Designing a minibinder against translation initiation factor IF-3

The target is translation initiation factor IF-3 from an unclassified member of the Armatimonadota.

Target sequence: MRLCKTRDRRRRSIEREARINDRIRVREVRLIGANGEQLGVVPTREALARAQEAALDLVEIAPTAAPPVCKIMDYGRFKFEQSKKDRDAQRKSRAGDLKGMRMSPKIGEHDFQVKARRVKEFLQEGNKVRVAMWFRGREMAHPKVGEVLLVRLAHLVADVGTVEGTPKLEGRNMIMILAPRKGHGP

Starting binder sequence: SDEKIRRVRRLMKEYEDKGIIGPFVIFVRNKNGEDEIARVSFMFPKNVPNEEEVYREIKRKVEEILSQ

Here is the predicted structure of the unmutated complex.
Amino acid sequence: MRLCKTRDRRRRSIEREARINDRIRVREVRLIGANGEQLGVVPTREALARAQEAALDLVEIAPTAAPPVCKIMDYGRFKFEQSKKDRDAQRKSRAGDLKGMRMSPKIGEHDFQVKARRVKEFLQEGNKVRVAMWFRGREMAHPKVGEVLLVRLAHLVADVGTVEGTPKLEGRNMIMILAPRKGHGP
Amino acid sequence: SDEKIRRVRRLMKEYEDKGIIGPFVIFVRNKNGEDEIARVSFMFPKNVPNEEEVYREIKRKVEEILSQ
Repeated sequence: MRLCKTRDRRRRSIEREARINDRIRVREVRLIGANGEQLGVVPTREALARAQEAALDLVEIAPTAAPPVCKIMDYGRFKFEQSKKDRDAQRKSRAGDLKGMRMSPKIGEHDFQVKARRVKEFLQEGNKVRVAMWFRGREMAHPKVGEVLLVRLAHLVADVGTVEGTPKLEGRNMIMILAPRKGHGP
Repeated sequence: SDEKIRRVRRLMKEYEDKGIIGPFVIFVRNKNGEDEIARVSFMFPKNVPNEEEVYREIKRKVEEILSQ
């Protein structure tokens, strides 16, 4: 299983490139200037002339509007920023993902605090966190050591997360799920 | 059993909602195909003056549920 890009394909399979300059064939457009100024509805020919005078492009940013909305801008930069936005939106639309965090019962205090801060960050971003306490050999005989750490973690992140379910030992892992706390702010 | 887990969770939630204890975690173990409570762990908030009494009270109630 390679790329395993088992991503939701339906979200971007239709997206096409923006029409620019001569490819804008409607007769009138709602024009937005390079500085964001609203220039109203103008003939496409006039909008194109203005873009050429500014050494920029006329870019159709809302093709389904009536009339279509166009903006004078640097198209190369627009493509770059749109590609960045799509990547950022994909990351944010995946809020509620399950992030992983592994730790050992023998974790040192510094490393524990580092991992706790990272778990808090994941929860603040809206993700659930799967915390795996991984036991080795003799550590299996003393699960309480790992349990204490998990309770401490829950306490440290209580302002942003809650424990979901009941942790249990599955093989060598004891798994605790933390869910983001909802509606805390208002 | 799942029923005992549910009852203990309800008990601990009451204490947590009242602010008497901090977050709690119910740890389970699978034994003979059934999940059973292995440990109930919690921490007290700062400045709880009667921690030992509260601990003993919670322990008693949990053990009563588990003995059913």

Every structure and outcome here is a computed prediction, and none comes from a measurement.

Round 1 makes two mutations in the binder, Ser41Leu and Pro45Arg. Ser41, on the second strand, only grazes the target's Val151, and Pro45 sits in a loop with no lasting target contact. The variant scores far above the start and becomes the incumbent, the design that further mutations build on. Leu41 now rests against Glu147, Val148 and Val151 on a target helix, while Arg45 finds no steady partner. The likely gain is a larger nonpolar side chain covering a hydrophobic patch, though the pair leaves leucine's share uncertain.

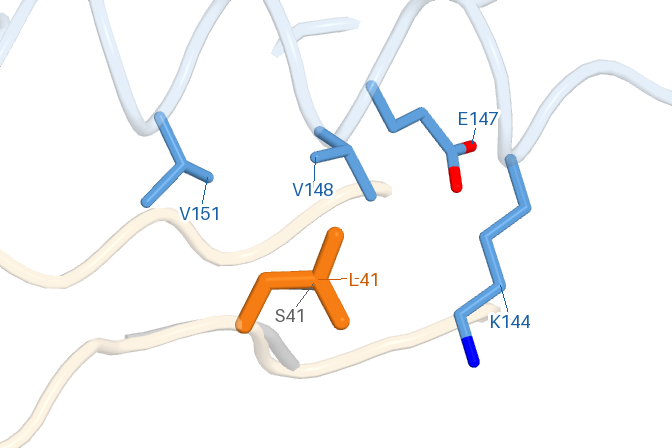
Ser41Leu, with the old side chain in gray, the new one in orange, and the target's Lys144, Glu147, Val148 and Val151 in blue. These views use one predicted model apiece and draw its polar contacts as dashes; the description keeps to bonds found in a majority of the models.

Round 2 tries Val28Thr and Ala38Arg. Val28, on the binder's first strand, touches the target's Thr166 and Lys168 and shares a backbone hydrogen bond with Pro167. Ala38, on the second strand, has no regular contact. The result is about level with the incumbent, which stays. Thr28 hydrogen bonds to the target's Thr166, and Arg38 forms a salt bridge with its Glu147. Lost packing may offset these gains, as position 28 leaves Lys168 and the binder's Arg39 sits less snugly against Glu147.

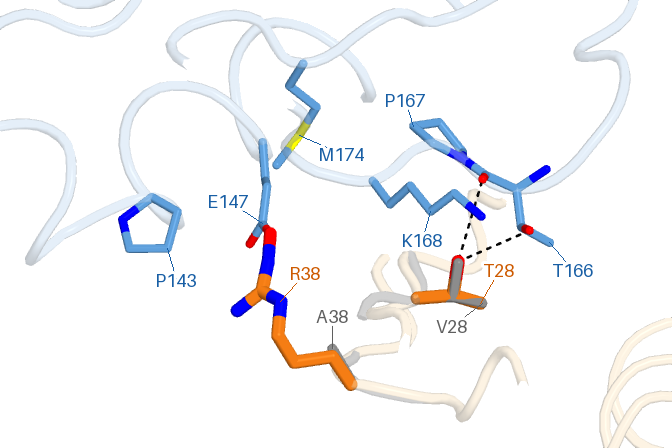
Val28Thr and Ala38Arg near the target's Glu147, Thr166 and Lys168, with the old binder overlaid on the new pose.

Round 3 pairs Val25Ala with Arg39His. The binder's Val25 nestles among the target's Val151, Val163 and Pro167, while Arg39 lies along the target's Lys144 and Glu147, forming a salt bridge with the latter. This variant scores far below the incumbent and cannot be placed reliably on the target. Alanine probably underfills the hydrophobic patch, and histidine is shorter than arginine and mostly neutral, so either could be responsible.

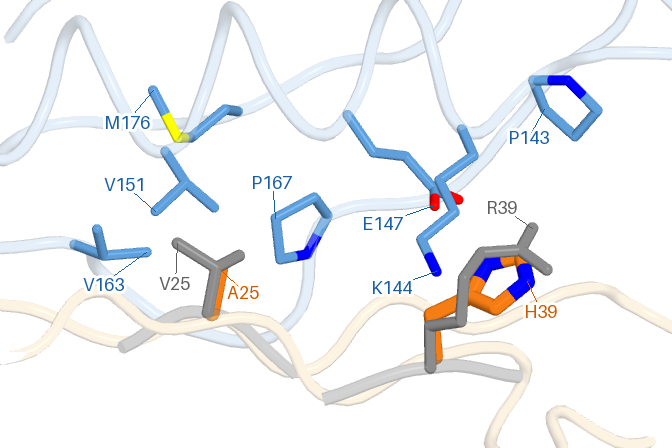
Arg39His and Val25Ala with the target's Lys144, Glu147, Val151, Val163 and Pro167.

In round 4, Pro23Asp joins Val28His. Pro23, on the first strand, meets the target's Ala154, His155 and Ala158, and Val28 lies along the target loop at Thr166 to Lys168. The pair scores far below the incumbent, leaving the binding geometry uncertain. A charge beside two alanines may be costly, as may a bulky ring where the backbones meet.

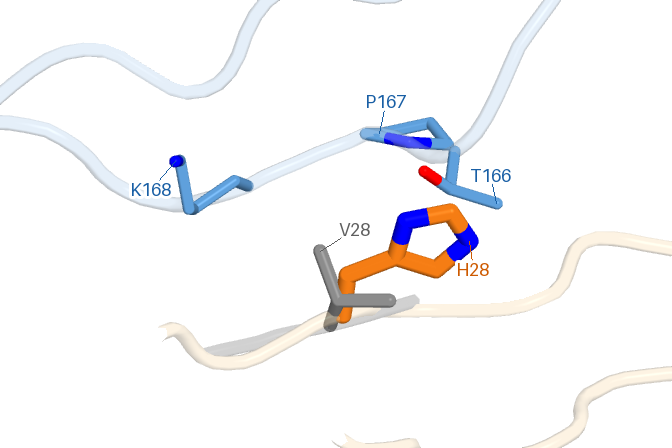
Val28His, overlaid on the earlier pose, beside the target's Thr166, Pro167 and Lys168.

Round 5 brings Pro23Glu and Ile26Glu, replacing the same proline and a first-strand isoleucine that leans on the target's Thr166. It scores far below the incumbent, and no dependable complex emerges. Both mutations put charges at formerly nonpolar contacts, where shedding water is likely to be expensive.

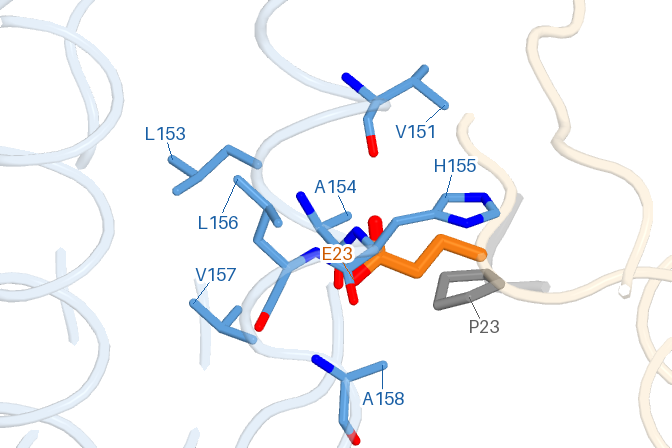
Pro23Glu, overlaid on the earlier pose, near the target's Ala154, His155 and Ala158.

Round 6 combines Val28Asp, at the contact with the target's Thr166 and Lys168, and Arg39Gln, at the salt bridge to its Glu147. Together they score far below the incumbent, with no trustworthy placement. Glutamine cannot supply the positive charge, and aspartate is a poor strand former, so both are plausible causes.

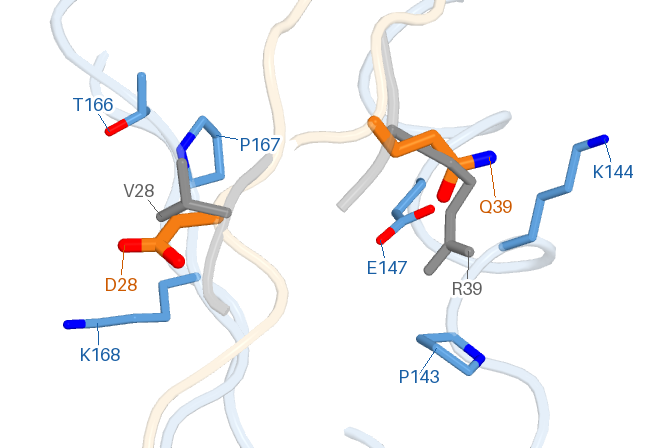
Arg39Gln and Val28Asp, overlaid on the earlier pose, with the target's Glu147, Thr166 and Lys168.

Round 7 tests Arg9Lys and Arg39Ala. Arg9, on the binder's first helix, brushes the target's Gly165 and Thr166, while Arg39 engages its Lys144 and Glu147. The design scores far below the incumbent. The binder shifts, Lys9 makes no steady contact, and Ala39 hardly reaches Glu147. Losing the salt bridge seems the likelier cause, given how mild the other swap is.

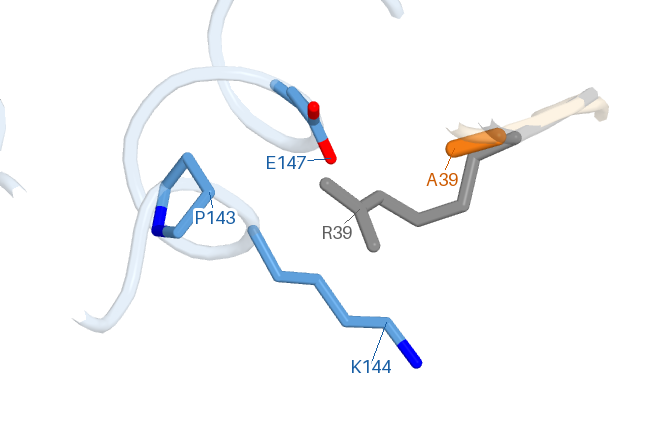
Arg39Ala facing the target's Pro143, Lys144 and Glu147.

Round 8 introduces Asn30Tyr and Arg39Glu. Asn30, on the first strand, has only a glancing contact with the target's Lys168, and Arg39 pairs with its Glu147. The variant scores far below the incumbent and has no convincing pose. Reversing the charge at position 39 would be expected to turn attraction into repulsion, while the tyrosine's part is unknown.

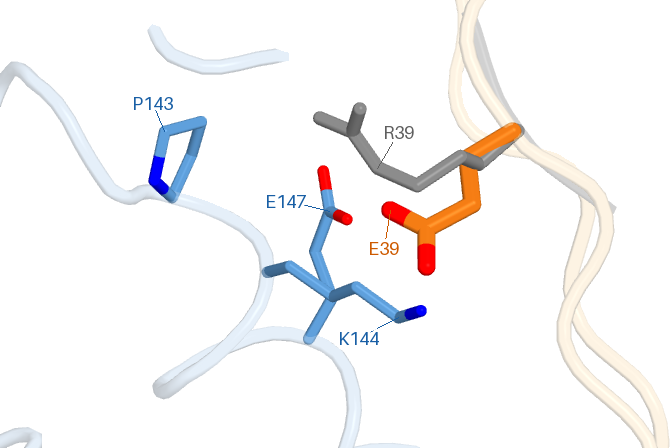
Arg39Glu, overlaid on the earlier pose, beside the target's Lys144 and Glu147.

Round 9 makes Pro23Val and Arg29Glu on the first strand. Pro23 touches the target's Ala154, His155 and Ala158, whereas Arg29 has no consistent partner. The two designs score about the same, so the incumbent remains. Val23 keeps the Ala154 and His155 contacts, and Glu29 just reaches the target's Lys168. Another compact nonpolar residue can apparently stand in for the proline.

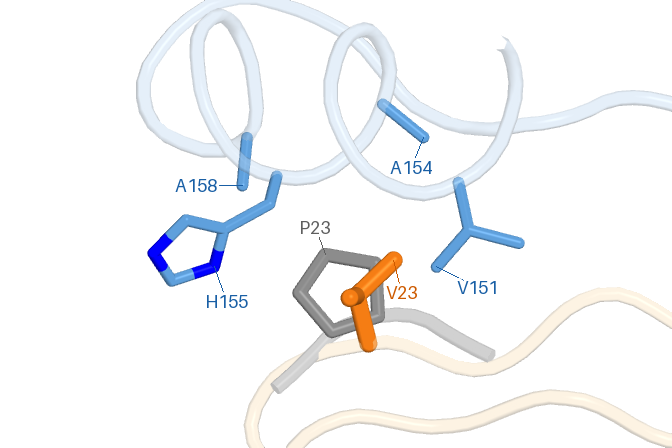
Pro23Val with the target's Val151, Ala154, His155 and Ala158.

In round 10, Arg29Ala replaces that unengaged arginine, and Arg39Lys replaces the one paired with the target's Glu147. This scores far below the incumbent, and the binder's position is unresolved. Lysine keeps the charge, so arginine's reach and its flat, hydrogen-bonding tip may matter, although the alanine could also contribute.

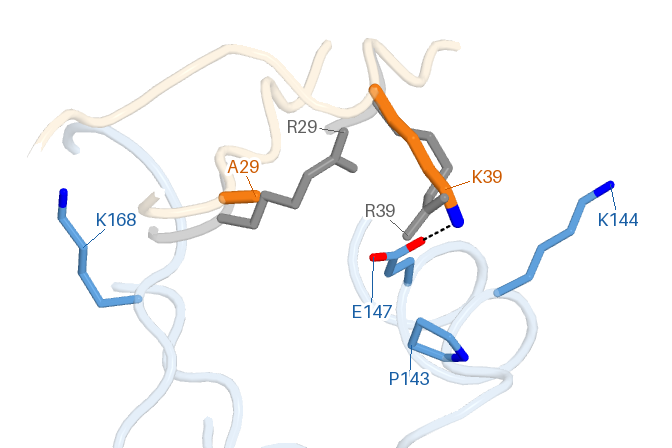
Arg39Lys and Arg29Ala with the target's Lys144, Glu147 and Lys168.

Round 11 tries Pro23Ala, at the contact with the target's Ala154, His155 and Ala158, and Asn30Glu, at the light touch on its Lys168. The variant scores above the incumbent and takes its place, carrying both mutations forward. Ala23 holds on to Ala154 and His155, Glu30 still only skims Lys168, and the binder's Phe27 loses its contact with the target's Val151. These contacts do not explain the gain, though attraction between Glu30 and Lys168 is one possibility.

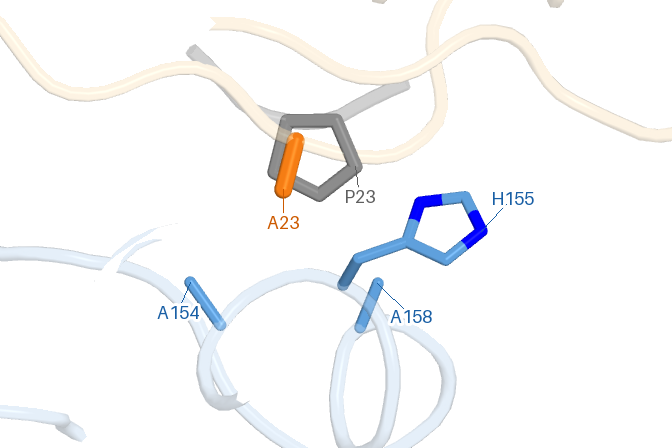
Pro23Ala against the target's Ala154, His155 and Ala158.

Round 12 makes Phe27Tyr and Phe44Leu. Phe27, on the first strand, sits among the target's Glu147, Leu150, Pro167 and Met174, and Phe44, on the second, grazes its His155. The pair scores far below the new incumbent. Tyr27 keeps only Pro167 of those partners and picks up the target's Val163, while Leu44 has no stable contact. The added hydroxyl probably suits this largely nonpolar pocket poorly, though the leucine may share the blame.

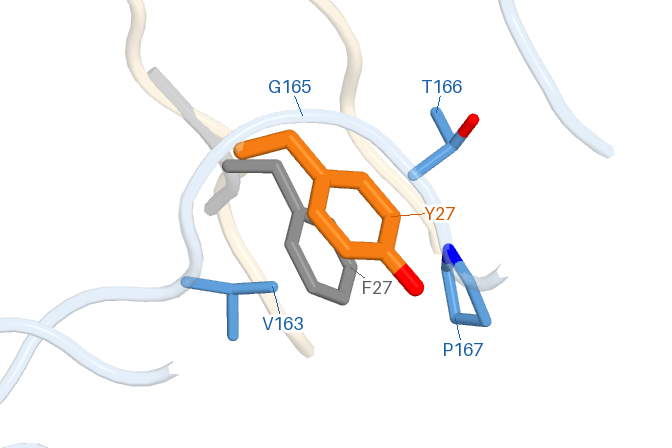
Phe27Tyr near the target's Val163 and Pro167, with the old binder overlaid on the new pose.

Round 13 brings Glu16Pro and Glu30Pro. Glu16, in the first helix, lightly touches the target's Arg181, as Glu30 does its Lys168. The result scores far below the incumbent, without a credible pose. Proline restricts the backbone and lacks an amide hydrogen, so it may disturb the binder's helix, its strand or both.

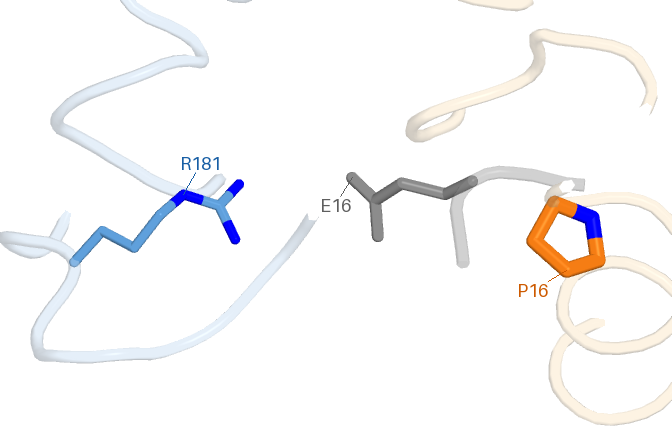
Glu16Pro, overlaid on the earlier pose, near the target's Arg181.

Round 14 pairs Arg39Phe with Leu41Phe. Both positions face the target helix, Arg39 at Lys144 and Glu147, and Leu41 at Glu147, Val148 and Val151. This design scores far below the incumbent and cannot be positioned with confidence. Phenylalanine cannot form the salt bridge, and two rings may crowd the helix.

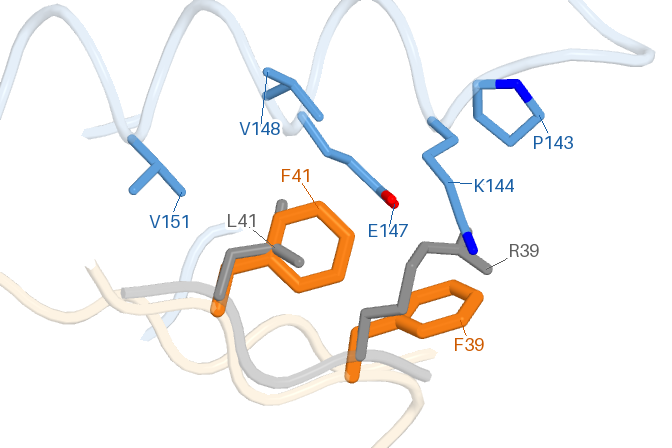
Leu41Phe and Arg39Phe with the target's Lys144, Glu147, Val148 and Val151.

Round 15 tests Arg9Glu and Arg29Pro. Arg9 skims the target's Gly165 and Thr166, and in this incumbent Arg29 brushes its Lys168. The variant scores far below the incumbent. Neither new residue holds a contact, the binder moves, and its Val28 loses the backbone hydrogen bond to the target's Pro167. The binder's Val28 and Asp35 also stop packing against Lys168. Proline plausibly distorts the strand beside that bond, but the charge reversal cannot be excluded.

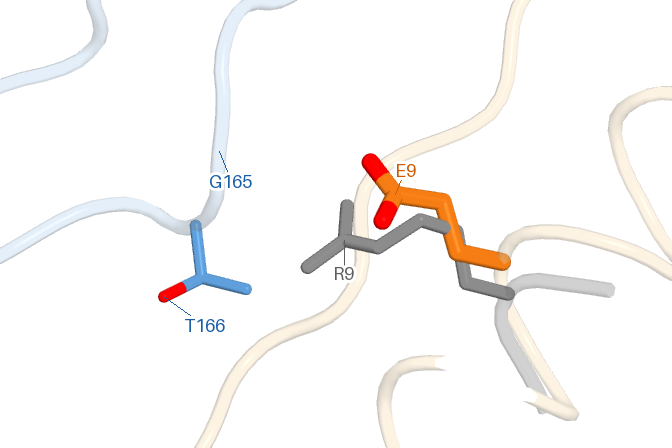
Arg9Glu beside the target's Gly165 and Thr166.

Round 16 combines Gly22Ser and Phe44Tyr. Both old residues make faint contact with the target's His155, and Gly22, on the first strand, also grazes its Ala158. The variant scores about even with the incumbent, which is kept. Ser22 gains a hydrogen bond to His155, and Tyr44 remains marginal. At the edge of the interface, that bond may merely replace one to water.

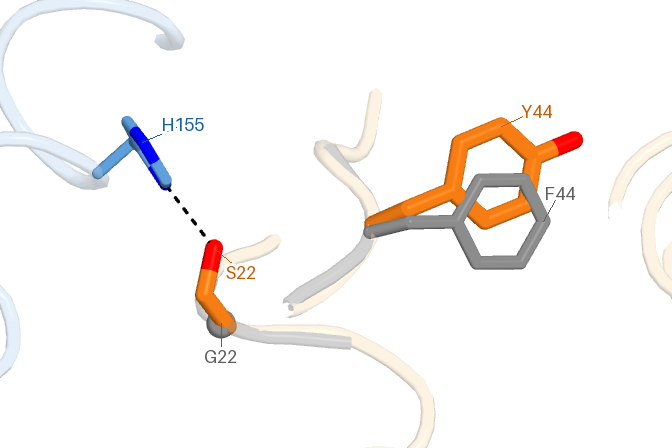
Gly22Ser and Phe44Tyr around the target's His155.

The best design overall comes from round 11. It carries Pro23Ala, Asn30Glu, Ser41Leu and Pro45Arg, scores far above the start, and has a confidently predicted interface.

Final binder sequence: SDEKIRRVRRLMKEYEDKGIIGAFVIFVREKNGEDEIARVLFMFRKNVPNEEEVYREIKRKVEEILSQ

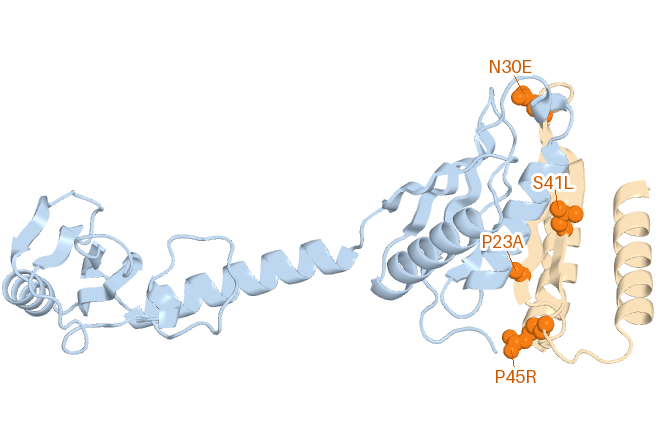
The final complex, with the target in pale blue, the binder in pale orange and the mutated side chains as orange spheres.

Against this target, the predictions favor two binder strands that cover the helix from Lys144 to His155 and the loop around Pro167. Nonpolar binder residues carry the center: Val25 against Val151, Val163 and Pro167, Phe27 against Leu150 and Met174, and Leu41 against Val148 and Val151. Binder position 23 suits a compact nonpolar side chain, while Ile26 and Val28 line the loop, with threonine apparently tolerated at 28. The polar anchors are Val28's backbone hydrogen bond and two salt bridges, from Asp35 to the target's Lys168 and from Arg39 to its Glu147.

The predictions especially favor keeping Arg39, since every variant without it scores far below its incumbent, although each also carries another mutation. With the same caveat, they argue against acidic residues at binder positions 23, 26 and 28, a smaller side chain at 25, tyrosine at 27, rings at 28 and 41, and new prolines within the helix or first strand. Extra polar contacts do not by themselves promise stronger predicted binding.